Side-chain changes in a minibinder against a Pyricularia UBC core domain-containing protein

The surface that the binder covers lies near the N-terminus of the target, a UBC core domain-containing protein from Pyricularia. It comprises a helix bearing both hydrophobic and charged side chains, the tail leading into it, and a nearby loop rich in acidic residues. The 91-residue minibinder meets this surface with its first and fourth helices. All structures here are predicted, and every outcome is inferred from them without measurement.

Target sequence: MSKAVQPRIFILLDELAAFEAVEGPTAVSAGRPSNDEDQDLHTWVGTIIGPSVIVGGRNQSSFCDRIYSLKLYCSDKYPYEPPTIHFINKINLPGVDPTDGRVDPSKFNLLKEWIATGNPQQHLKFSISSALYELRTYMQRNYQLPQEEENAVYDCYKDNR

Starting binder sequence: SREERKERAKERTKKQLHEANEELLRVYAPGLAGQREEIMKLVDKAIDYFVNGDAENGVAVLKEIRDRFGVSDEIIDKMERQNSLAMKLLS

Each round alters the working design, meaning the best so far, and is judged against it.

(1) The first change is asparagine in place of Ala86, a residue of the binder's fourth helix that only grazes target Leu13. When it is applied, contact with the target should weaken greatly, and the starting design is retained. No reliable pose emerges, so new contacts cannot be assigned. A larger, polar side chain may fit poorly so close to a hydrophobic residue.

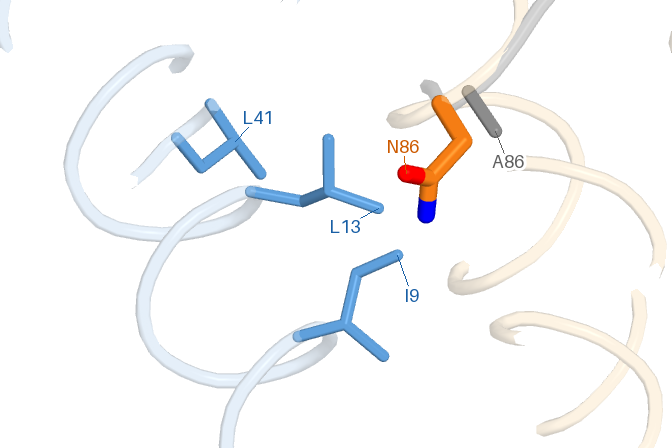
Asparagine in place of Ala86, overlaid on the earlier pose near target Ile9, Leu13 and Leu41, with the old side chain gray, the new one orange and target residues blue. Each close-up shows one of several predicted models, with close polar atoms joined by dashes; the text counts only contacts that most of the models share.

(2) The binder receives threonine in place of Ala9, which rests against target Asp38, and histidine in place of Lys78, which hydrogen-bonds to Gln6, lies against Phe10 and pairs with Asp14. The target is predicted to find this a far looser partner, and the pair is discarded. Thr9 meets target Gln39, His78 touches only Met1, and binder Arg12, Tyr28 and Gln82 lose hydrogen bonds. Shorter and mostly uncharged, histidine is probably a poor stand-in for lysine, though threonine may share responsibility.

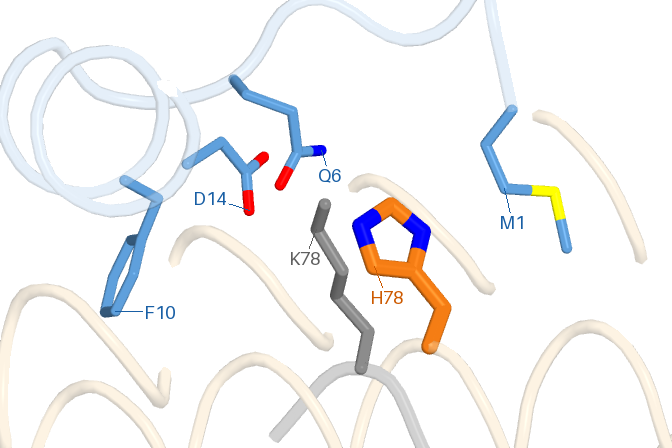
Histidine in place of Lys78, with target Met1, Gln6, Phe10 and Asp14.

(3) Lysine goes in place of binder Arg2, which forms a salt bridge with target Glu37, and alanine in place of Leu89, which nestles among target Leu13, Arg32, Gln39 and Leu41. When these changes are modeled, the complex is severely destabilized, and neither is kept. The binder cannot be placed with confidence. Lysine preserves the charge whereas alanine removes most of a well-packed side chain, making position 89 the likelier cause.

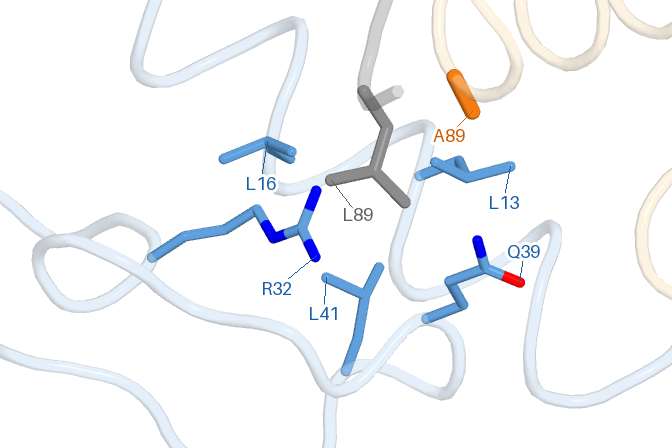
Alanine in place of Leu89, with target Leu13, Leu16, Arg32, Gln39 and Leu41.

(4) The binder's first helix takes isoleucine in place of Thr13, which has no consistent contact, and phenylalanine in place of Asn21, which brushes target Phe10. With both, the binder is expected to bind more avidly, and they enter the working design. Ile13 and binder Leu17 now lie against target Ile9, and Phe21 against Phe10, although binder Tyr28 loses its hydrogen bond to the Val5 backbone. Better burial of these two hydrophobic target residues plausibly explains the gain, which belongs to the pair jointly.

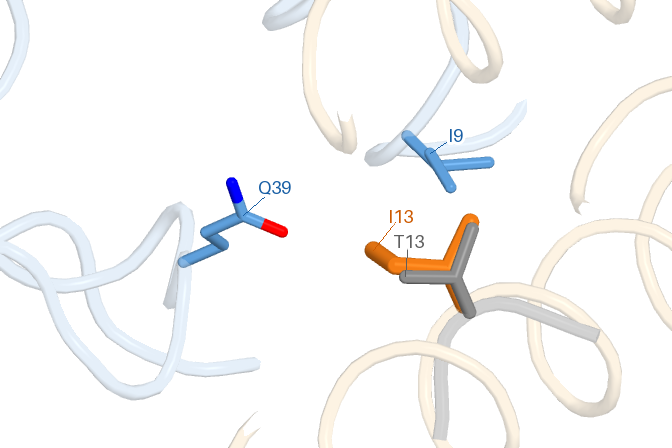
Isoleucine in place of Thr13, with target Ile9 and Gln39.

(5) The binder is changed by tyrosine in place of Glu23, a first-helix residue with no lasting contact in the working design. What follows for predicted binding is severe impairment, so glutamate stays. Tyr23 lies along the target from Ala4 to Pro7 and hydrogen-bonds to the Gln6 backbone, but the pose shifts. Binder Ile13 and Leu17 leave Ile9, and Arg12 loses its bond to the Asp38 backbone. The ring appears to gain its contacts at the expense of the wider fit.

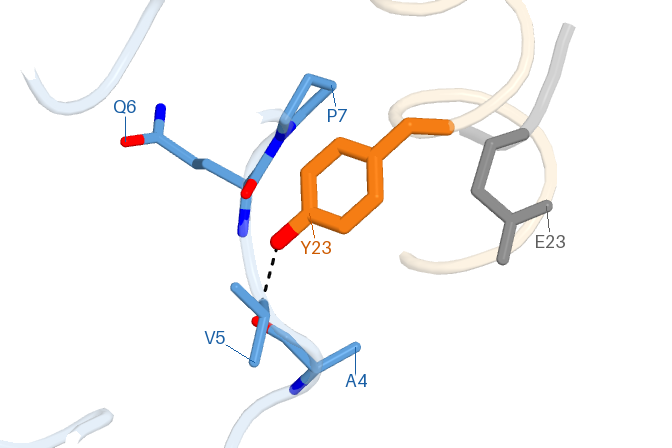
Tyrosine in place of Glu23, with target Ala4, Val5, Gln6 and Pro7.

(6) This round puts alanine in place of binder Arg81, a salt-bridge partner of target Asp14, and phenylalanine in place of Leu89, which sits against target Leu13, Arg32 and Leu41. The variant should bind far less tightly than the working design and is set aside. It yields no trustworthy pose. The lost charge pair, a ring too bulky for leucine's niche, or both could be responsible.

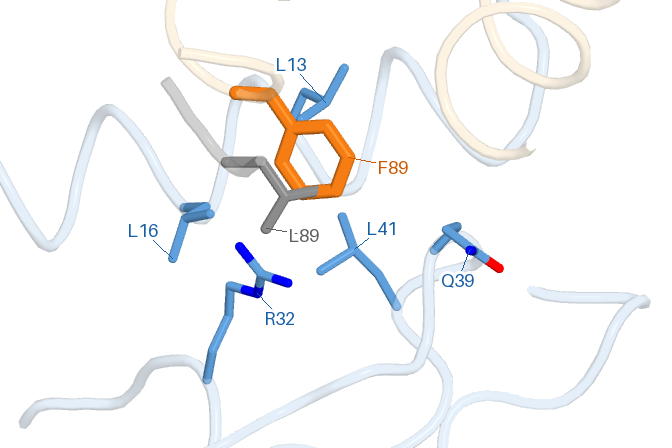
Phenylalanine in place of Leu89, with target Leu13, Leu16, Arg32, Gln39 and Leu41.

(7) The binder's fourth helix takes proline in place of Ile75 and methionine in place of Ala86, residues that only skim target Met1 and Leu13, respectively. When these are applied, contact with the target should weaken sharply, and both are dropped. The pose is again uncertain. Proline may disturb the helix, while methionine, like asparagine earlier, may need more room than position 86 offers.

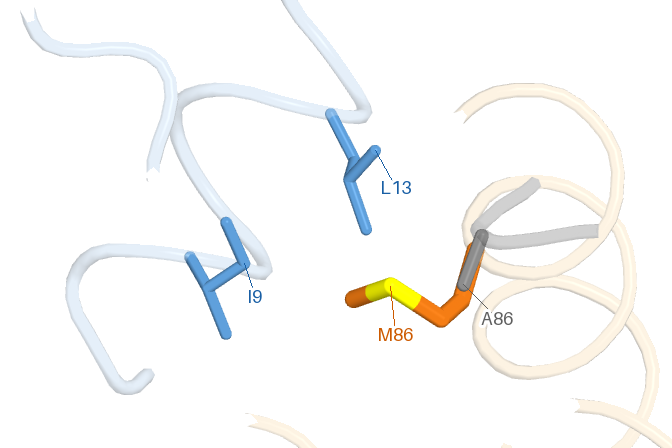
Methionine in place of Ala86, with target Ile9 and Leu13.

(8) Asparagine is introduced in place of Gln16, which leans on target Ile9 from the binder's first helix. The target is predicted to find this a much tighter partner, and it becomes the working design. Asn16 hydrogen-bonds to target Asp40 and the Gln39 backbone. Binder Arg12 and Leu89 settle against Gln39, and Tyr28 regains its bond to Val5, while Arg12 gives up the Asp38 backbone and Ile13 and Leu17 leave Ile9. The shorter amide seems well placed to engage the loop, evidently offsetting those losses.

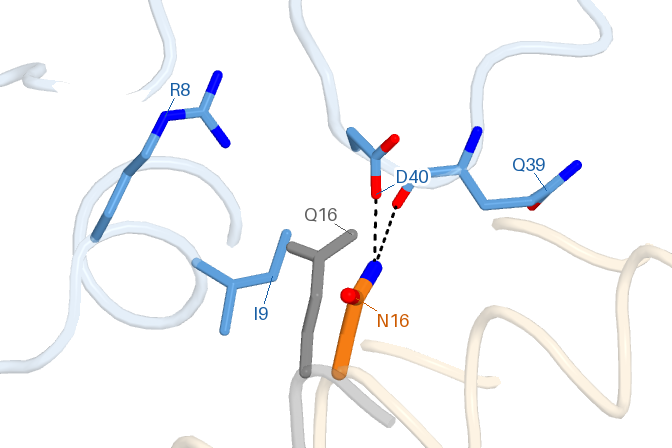
Asparagine in place of Gln16, with target Arg8, Ile9, Gln39 and Asp40.

(9) Histidine in place of binder Lys78 is now combined with arginine in place of Leu85. The lysine contacts target Met1, Gln6, Phe10 and Asp14, and the leucine covers Leu13, Asp14 and Ala17. In the model the complex is destabilized, and the working design stands. His78 keeps all those partners except Asp14. Arg85 retains leucine's contacts and forms a salt bridge to Asp14, but binder Arg81 loses its own. The new charge pair apparently fails to repay those it replaces.

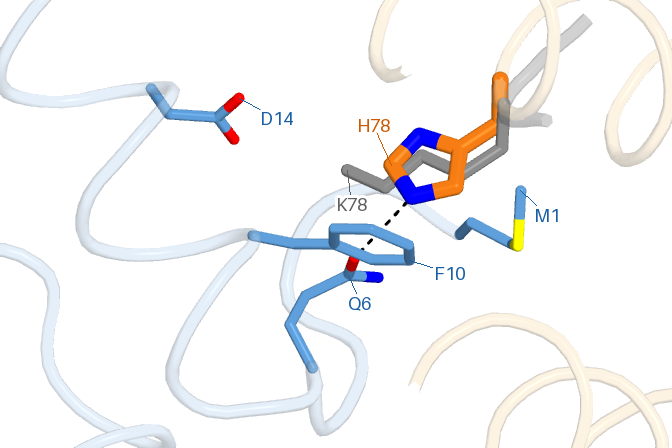
Histidine in place of Lys78, with target Met1, Gln6, Phe10 and Asp14.

(10) The next change is glutamate in place of Asp67, which lies in the binder's third helix and has no regular contact with the target. The binder may well bind just as before, according to the prediction, and aspartate is retained. Glu67 also stays clear of the target, so a charge-preserving exchange here presumably has little to act on.

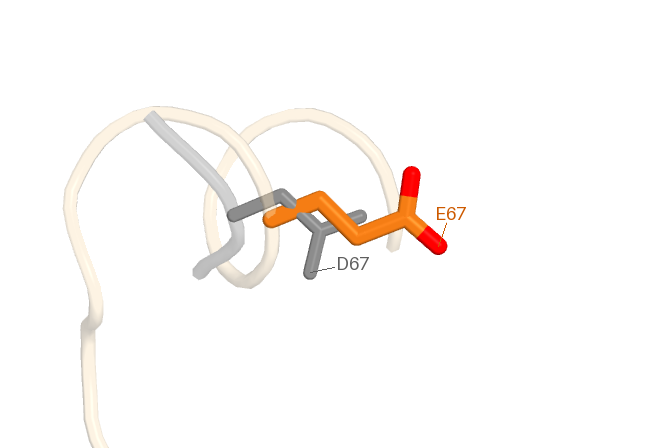
Glutamate in place of Asp67, with no target residue near enough to be drawn.

(11) The binder is changed by arginine in place of Ala20, which fits against target Pro7 and Phe10, and leucine in place of Arg81, which pairs with Asp14. What follows for computed binding is a large impairment, and neither change survives. No dependable pose is found. A long, charged side chain may crowd the hydrophobic site at position 20, and leucine, like alanine before it, cannot supply the salt bridge at 81.

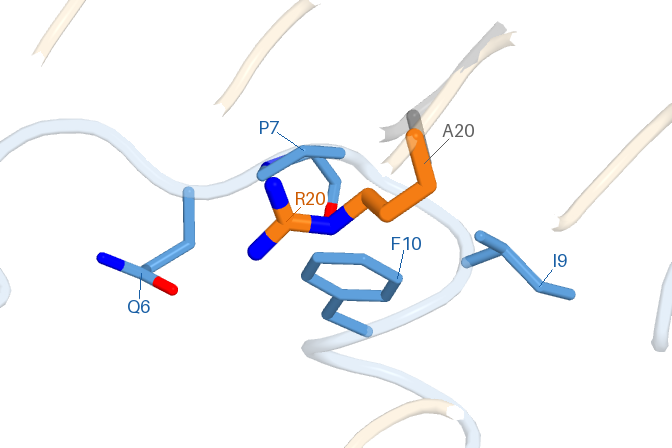
Arginine in place of Ala20, overlaid on the earlier pose near target Gln6, Pro7, Ile9 and Phe10.

(12) Glutamate goes in place of both binder Asn16, which hydrogen-bonds to target Gln39 and Asp40, and Ser72, a loop residue without a stable contact. The variant should bind more tightly than the working design, which it replaces. Glu16 forms a salt bridge with target Arg8 and lies against Ile9, while Glu72 makes no consistent contact. Binder Arg5 engages target Asp36, and the binder's own Arg8 pairs with Asp38, although binder Arg12, Tyr28 and Lys78 lose contacts with Gln39, Val5 and Met1, respectively. The new charge pairs probably account for the gain, but a contribution from Glu72 cannot be excluded.

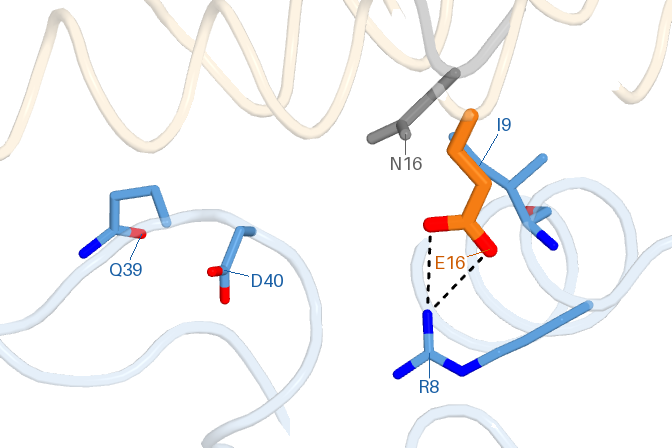
Glutamate in place of Asn16, with target Arg8, Ile9, Gln39 and Asp40.

(13) The binder takes asparagine in place of Tyr28, which rests on target Met1, and glutamine in place of Met87, which has no persistent contact. When these are applied, predicted contact with the target remains about as strong, and the working design is left as it is. Asn28 still touches Met1 and Gln87 finds no partner, suggesting that the aromatic ring is dispensable here.

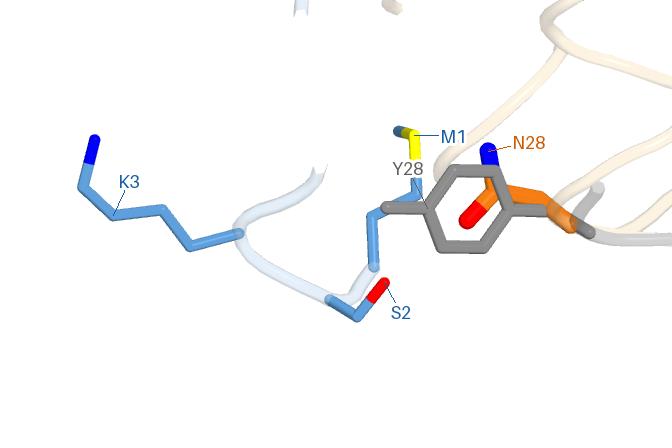
Asparagine in place of Tyr28, with target Met1, Ser2 and Lys3.

(14) Tyrosine is tried in place of binder Ala9, which touches target Gln39, with serine in place of Leu89, which lies among target Leu13, Arg32, Gln39 and Leu41. The target is expected to find this a far looser partner, and the changes are abandoned. Tyr9 spreads over Arg32, Gln39 and Asp40, while binder Ile13 loses Asp40. Ser89 keeps only the backbone hydrogen bond to Arg32. Emptying leucine's niche is a likely cause, though tyrosine may also intrude on the loop.

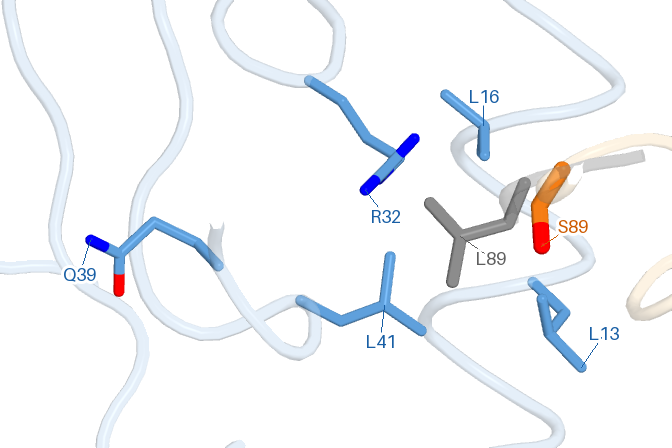
Serine in place of Leu89, with target Leu13, Leu16, Arg32, Gln39 and Leu41.

(15) The binder's fourth helix takes histidine in place of Glu74, which touches target Met1 and hydrogen-bonds to its backbone. When this is modeled, the complex is essentially unaffected, and glutamate remains. His74 holds no steady contact, and binder Leu24 also parts from Met1. The tip of the target's tail, which may be flexible, seems to contribute little.

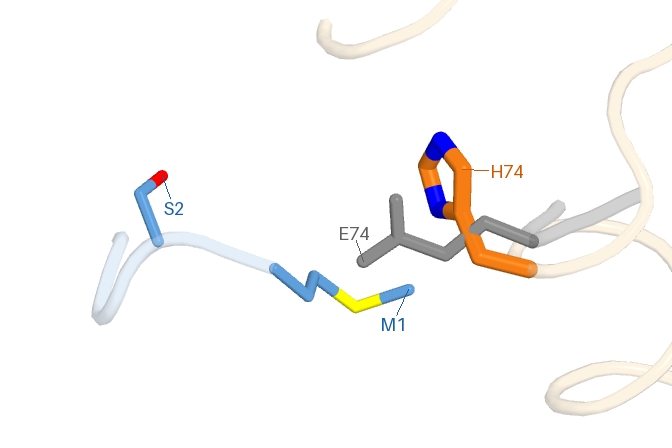
Histidine in place of Glu74, with target Met1 and Ser2.

The best design overall is that of round 12, with isoleucine in place of Thr13, phenylalanine in place of Asn21, and glutamate in place of both Gln16 and Ser72. Its interface is modeled with confidence, and its predicted binding is far better than that of the start.

Final binder sequence: SREERKERAKERIKKELHEAFEELLRVYAPGLAGQREEIMKLVDKAIDYFVNGDAENGVAVLKEIRDRFGVEDEIIDKMERQNSLAMKLLS

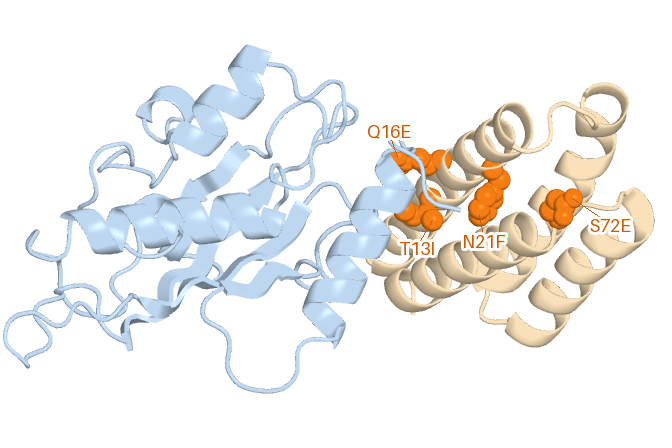
The whole final complex, with the target pale blue, the binder pale orange and side chains that differ from the start as orange spheres.

The predictions favor hydrophobic cover for the target's helix: binder Ile13 and Leu17 on Ile9, Ala20 and Phe21 on Phe10, Leu85 on Leu13 and Ala17, and Leu89 between Leu13 and the loop. Around this they favor complementary polar groups. Binder Lys78 bonds to target Gln6, Arg81 and Gln82 to Asp14, and Lys88 to Glu20, while arginines at binder positions 5, 8 and 12 meet the acidic loop. At position 16, asparagine reaching that loop improves on glutamine, and glutamate facing target Arg8 does better still when accompanied by Glu72.

The predictions discourage tyrosine at binder position 23 and enlargement of Ala86. They also argue against enlarging Ala9 or Ala20 and against replacing Lys78, Arg81 or Leu89, although those changes were examined only in pairs. Positions 28, 67, 74 and 87 tolerate the changes tried, with no predicted benefit.